# Side-chain changes at the interface of a nanobody and a bacterial target

The target is a phosphogluconate dehydrogenase C-terminal domain-containing protein from Alphaproteobacteria, possibly represented by a single domain: MAKAIYAPVRQTYRVTVEQLAYLEPGLSETVCASLLVVMKQAMDECVKQGISEECAKDFLLGHMNILGAVIFGVQEGQFSDACNKAIEFGIPALMKDDWKRVFDQQEIMDSIKRIT

The starting binder is a nanobody (VHH) of 122 residues: QVQLQESGGGLVQAGGSLRLSCAASGNTFNINGMGWYRQAPGKERELVAGITSSGIIIYADSVKGRFTISRDNAKNTVYLQMNSLKPEDTAVYYCAVAGFLHRIVYGKPDYWGQGTQVTVSS

The site combines the target's N-terminal region, through Glu29, with its C-terminal end. Numbering is sequential along each chain and follows no antibody scheme. The binder's CDR2 pairs its backbone with target Tyr13 and Val15, while CDR3 meets a largely helical surface bearing Val17, Leu20, Glu24, Glu29, Ile112 and Ile115. Nothing here is measured: all structures and effects on binding are computed. Each variant is made from, and compared with, the best design so far, called the baseline.

## 1. Y106L

The CDR3 mutation Y106L leaves predicted binding essentially unchanged. Tyrosine rests against target Ile112, whereas leucine meets target Thr116, and binder Arg71 gains contact with target Val9. The exchange appears roughly even, and the starting design remains the baseline.

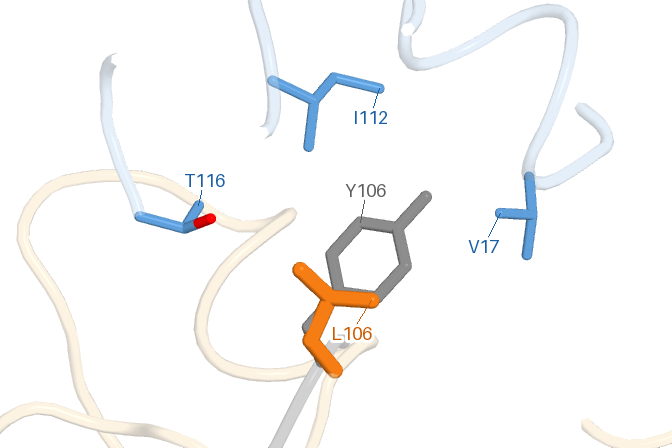
Y106L with target Val17, Ile112 and Thr116; close-ups show the old side chain in gray, the new in orange and target residues in blue. Throughout, dashed lines are the polar contacts of just the one model drawn; some don't hold up in repeat predictions, and the text doesn't count them.

## 2. Y59D

Y59D, in CDR2, is predicted to improve binding. Tyrosine only lies against target Arg14; aspartate keeps that contact and adds a salt bridge. Pairing a carboxylate with the positive guanidinium group is the likely benefit, although binder Arg71 and Tyr106 also gain contacts, with target Val9 and Thr116 respectively. This variant becomes the baseline.

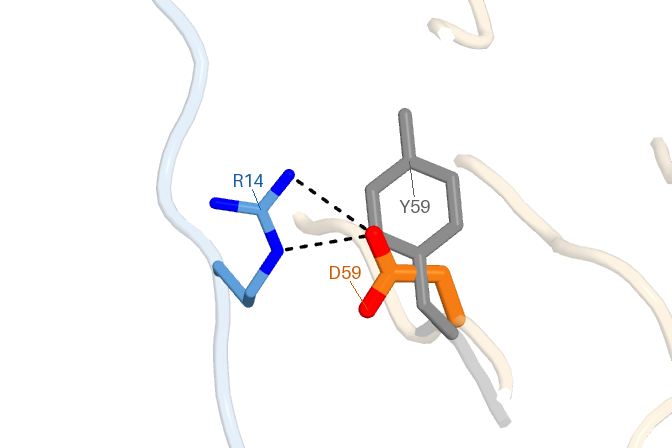
Y59D beside target Arg14.

## 3. V105P

The calculation disfavors V105P in CDR3. Both side chains touch target Val17, but binder Ile58 loses contact with target Thr16. Proline restricts the backbone and removes its amide hydrogen, so the cost may lie in loop geometry. Val105 is retained.

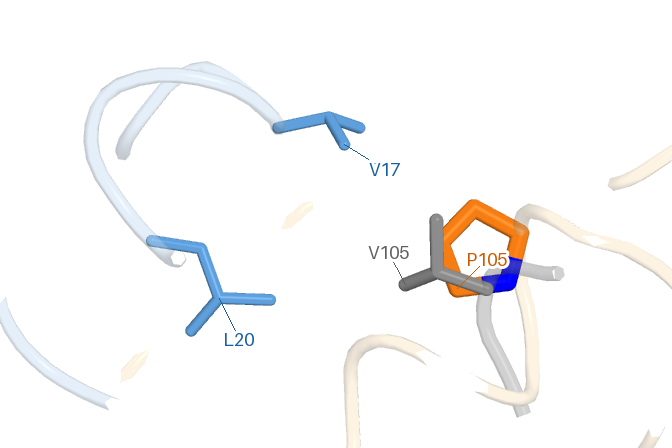
V105P with target Val17 and Leu20.

## 4. I51F

The CDR2 variant I51F is a poorer predicted binder. Isoleucine only grazes target Thr12, whereas phenylalanine presses against it, and binder Ile57 reaches target Arg14. However, binder Asn32 loses its hydrogen bond to target Glu24, and binder Arg71 loses both backbone pairing and packing with target Val9. The larger ring may shift the surrounding interface, and it is not adopted.

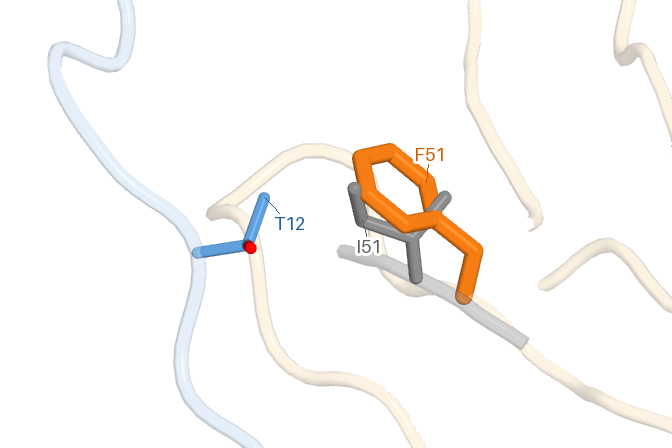
I51F next to target Thr12.

## 5. L101N

L101N, in CDR3, is predicted to impair binding. Leucine lies against target Leu20 while making a backbone hydrogen bond to target Glu24. Asparagine keeps that bond but leaves Leu20 for packing and further hydrogen bonding with Glu24. Binder Asn32 and His102 each lose a hydrogen bond to that glutamate, as does binder Lys108 to target Thr116. Leucine's close nonpolar fit seems worth more than the new polar contact, and it stays.

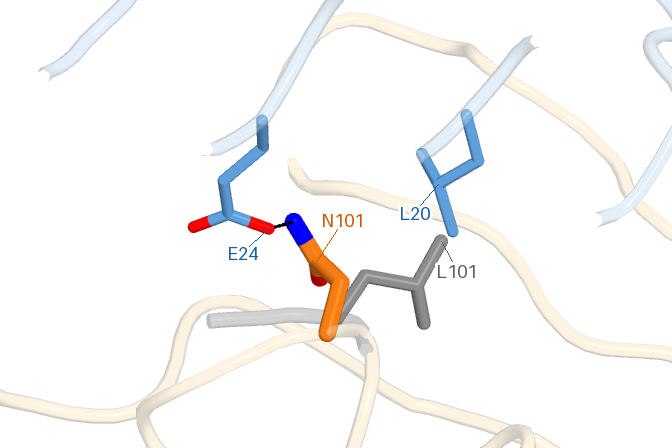
L101N with target Leu20 and Glu24.

## 6. S54A

The calculation is indifferent to S54A in CDR2. Serine is at the fringe of target Val9, Gln11 and Tyr13, and alanine only brushes Val9 and Gln11. The hydroxyl apparently contributes little, and the baseline is unchanged.

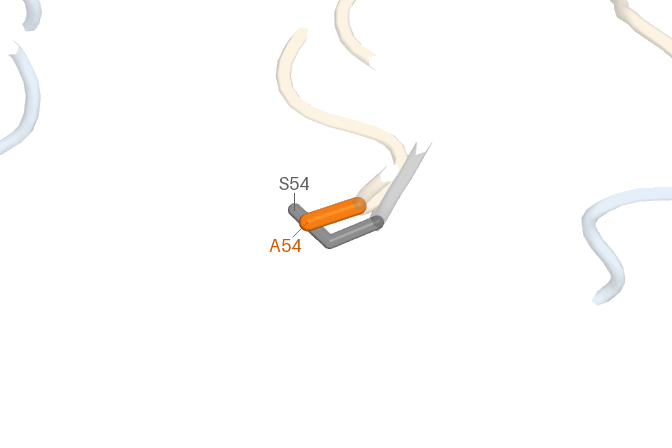
S54A, with no target residue near enough to be drawn.

## 7. H102I

With H102I in CDR3, the nanobody is predicted to bind better. Histidine touches target Leu20 and hydrogen-bonds to both the side chain and backbone of target Glu24. Isoleucine gives up the ring's polar interactions, keeps the bond from its own backbone to Glu24, and spans target Leu20, Ile112 and Ile115. A branched hydrocarbon probably suits this nonpolar patch better than an imidazole. H102I joins Y59D in the baseline.

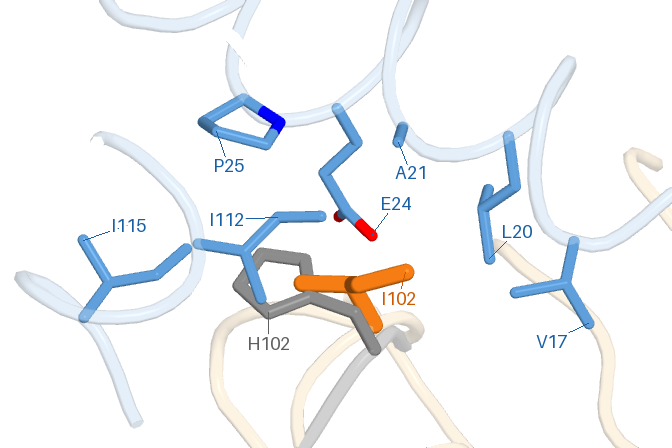
H102I among target Leu20, Ala21, Glu24, Ile112 and Ile115.

## 8. G99K

G99K, in CDR3, has no appreciable effect on predicted binding. Like glycine, lysine scarcely reaches target Glu24, so its charge yields no salt bridge. Binder Arg71 disengages from target Val9, and binder Lys108 loses its hydrogen bond to target Thr116, suggesting that these contacts are not decisive. Gly99 remains.

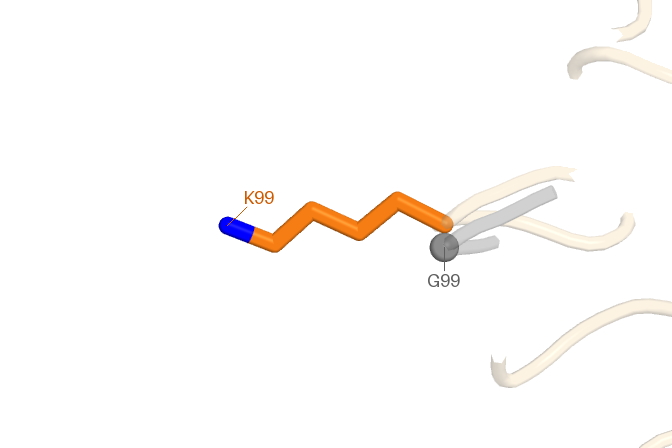
G99K, with no target residue close enough to appear.

## 9. I58L

The CDR2 variant I58L is predicted to bind about as well as the baseline. Either isomer sits against target Val15, Thr16, Val17 and Leu20, consistent with a surface that accepts both branching patterns. Nearby, packing against target Arg14 passes from binder Asp59 to Ile57. The baseline keeps Ile58.

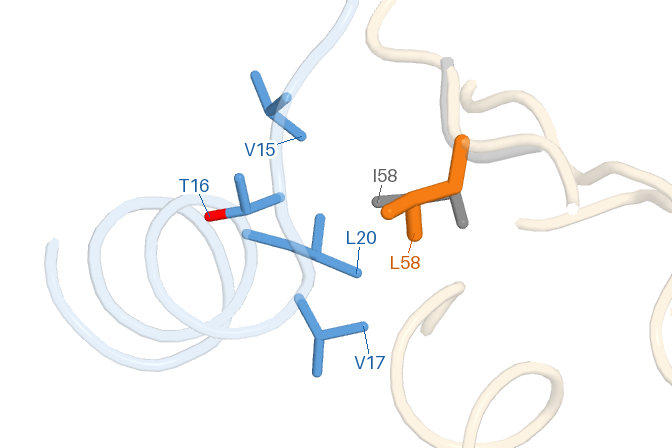
I58L with target Val15, Thr16, Val17 and Leu20.

## 10. S53K

S53K, in CDR2, is neither favored nor disfavored by the calculation. Serine has marginal contact with target Ile5 and Val9, and lysine only with Val9. The added charge finds no partner on the target, and the mutation is set aside.

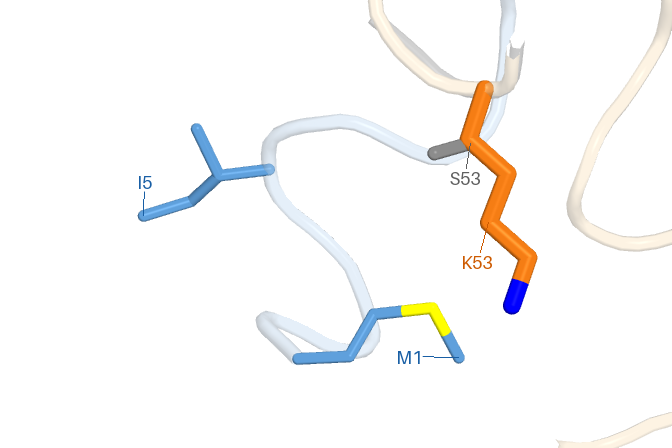
S53K near target Met1 and Ile5.

## 11. L101D

The CDR3 variant L101D is a far poorer predicted binder. Aspartate preserves the backbone hydrogen bond to target Glu24, but abandons target Leu20 and puts a negative charge beside the glutamate. Hydrogen bonds from binder Asn32 and Arg71 also disappear. Charge repulsion probably compounds the loss of leucine's fit, and new contacts from binder Val105 and Tyr106 to target Leu20 and Val17 do not compensate. Leu101 stays.

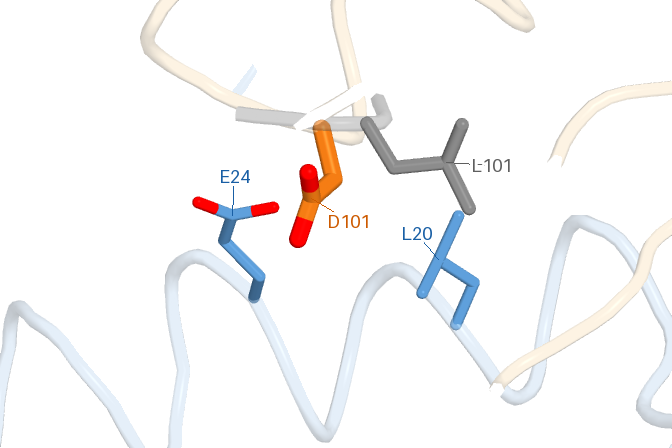
L101D beside target Leu20 and Glu24.

## 12. L101W

L101W is strongly disfavored by the calculation. Tryptophan retains leucine's contact with target Leu20 and its backbone bond to target Glu24, and also leans on that glutamate; binder Asp59 loses packing with target Arg14. These changes do not readily explain so large a penalty. Size and shape presumably matter here as well as hydrophobicity, and the baseline stands.

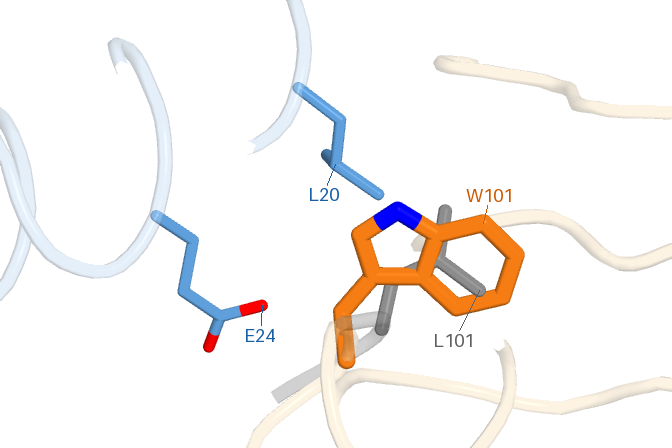
L101W with target Leu20 and Glu24.

## 13. F100H

Predicted binding is about the same with F100H in CDR3. Phenylalanine lies against target Glu24 and Glu29, whereas histidine contacts target Glu24 and Ile115 and hydrogen-bonds to Glu29. The cost of desolvating polar groups may offset the new bond. The mutation is not carried forward.

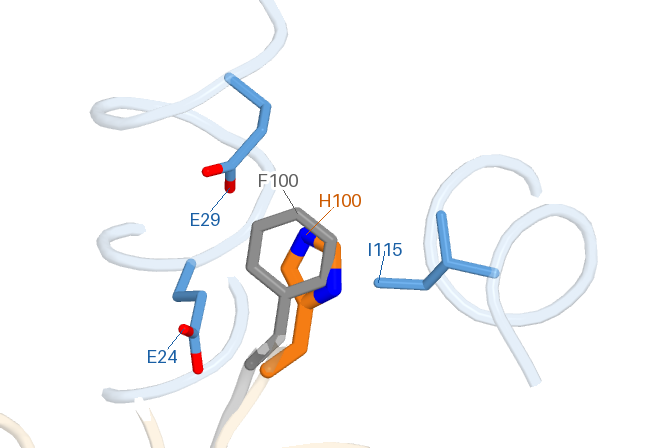
F100H with target Glu24, Glu29 and Ile115.

## 14. S53F

S53F, in CDR2, gives an equivalent predicted binder. Where serine only skirts target Ile5 and Val9, phenylalanine settles against target Tyr6. This aromatic contact at the rim brings no evident benefit, so Ser53 is kept.

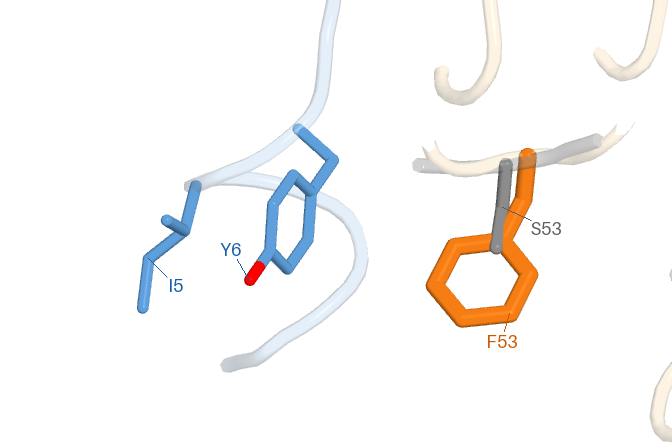
S53F beside target Ile5 and Tyr6.

## 15. F100M

The calculation favors F100M in CDR3. Methionine preserves phenylalanine's packing against target Glu24 and Glu29 and extends it to target Ile115. Histidine also reaches Ile115 without benefit, so that contact alone is an insufficient explanation; a flexible, nonpolar chain may follow this surface better than either ring. F100M enters the baseline.

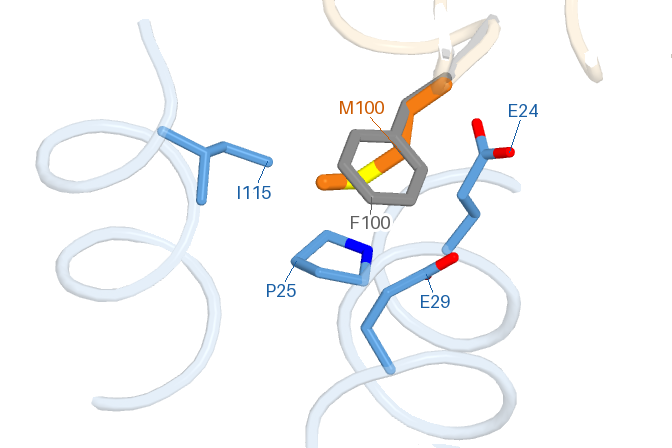
F100M among target Glu24, Pro25, Glu29 and Ile115.

## 16. L101P

With L101P in CDR3, the nanobody is predicted to bind much worse. Proline touches target Glu24 but, lacking an amide hydrogen, cannot donate the backbone bond to it, and contact with target Leu20 is lost. Binder Asn32 and Arg71 also lose their hydrogen bonds, despite new packing by binder Ile102, Val105 and Tyr106. Removing both of leucine's interactions plausibly unsettles the loop, and the variant is discarded.

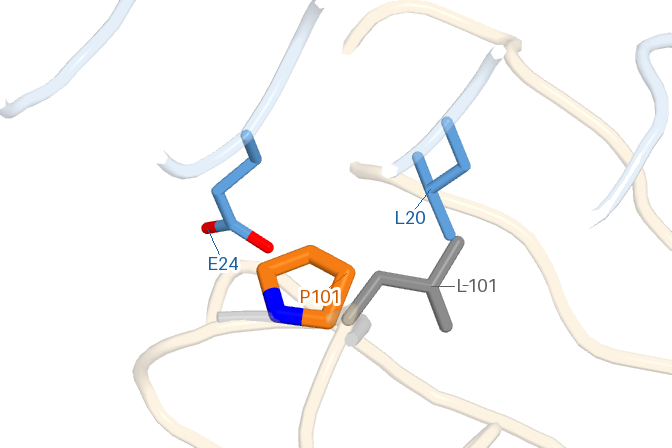
L101P with target Leu20 and Glu24.

## The resulting design and the target's preferences

The best design overall is Y59D/F100M/H102I: QVQLQESGGGLVQAGGSLRLSCAASGNTFNINGMGWYRQAPGKERELVAGITSSGIIIDADSVKGRFTISRDNAKNTVYLQMNSLKPEDTAVYYCAVAGMLIRIVYGKPDYWGQGTQVTVSS

It is predicted to bind far better than the starting nanobody, although its interface is modelled with only moderate confidence.

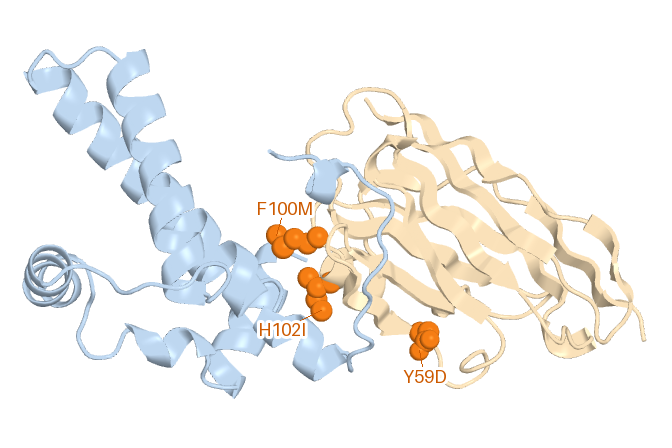
The final complex, with the target in pale blue, the binder in pale orange and the side chains introduced by Y59D/F100M/H102I as orange spheres.

The predictions favor a binder whose CDR2 pairs its backbone with target Tyr13 and Val15 through Gly55 and Ile57, supported by nonpolar packing from Ile56 and either isoleucine or leucine at position 58. Aspartate at binder position 59 complements target Arg14. Framework residues Arg71 to Ala74 extend the interface along target Tyr6, Pro8 and Val9.

In CDR3, the predictions favor nonaromatic, hydrophobic side chains, with the backbone hydrogen-bonding to target Glu24. Binder Met100 reaches target Ile115, Leu101 fits target Leu20, Ile102 bridges target Leu20, Ala21 and Ile112, and Val105 covers target Val17. Leu101 appears the most demanding position tested, with asparagine disfavored and aspartate, tryptophan and proline strongly so. The calculations also argue against proline at binder position 105 and phenylalanine at 51, while the substitutions tried at 53, 54, 99 and 106 offer no predicted advantage.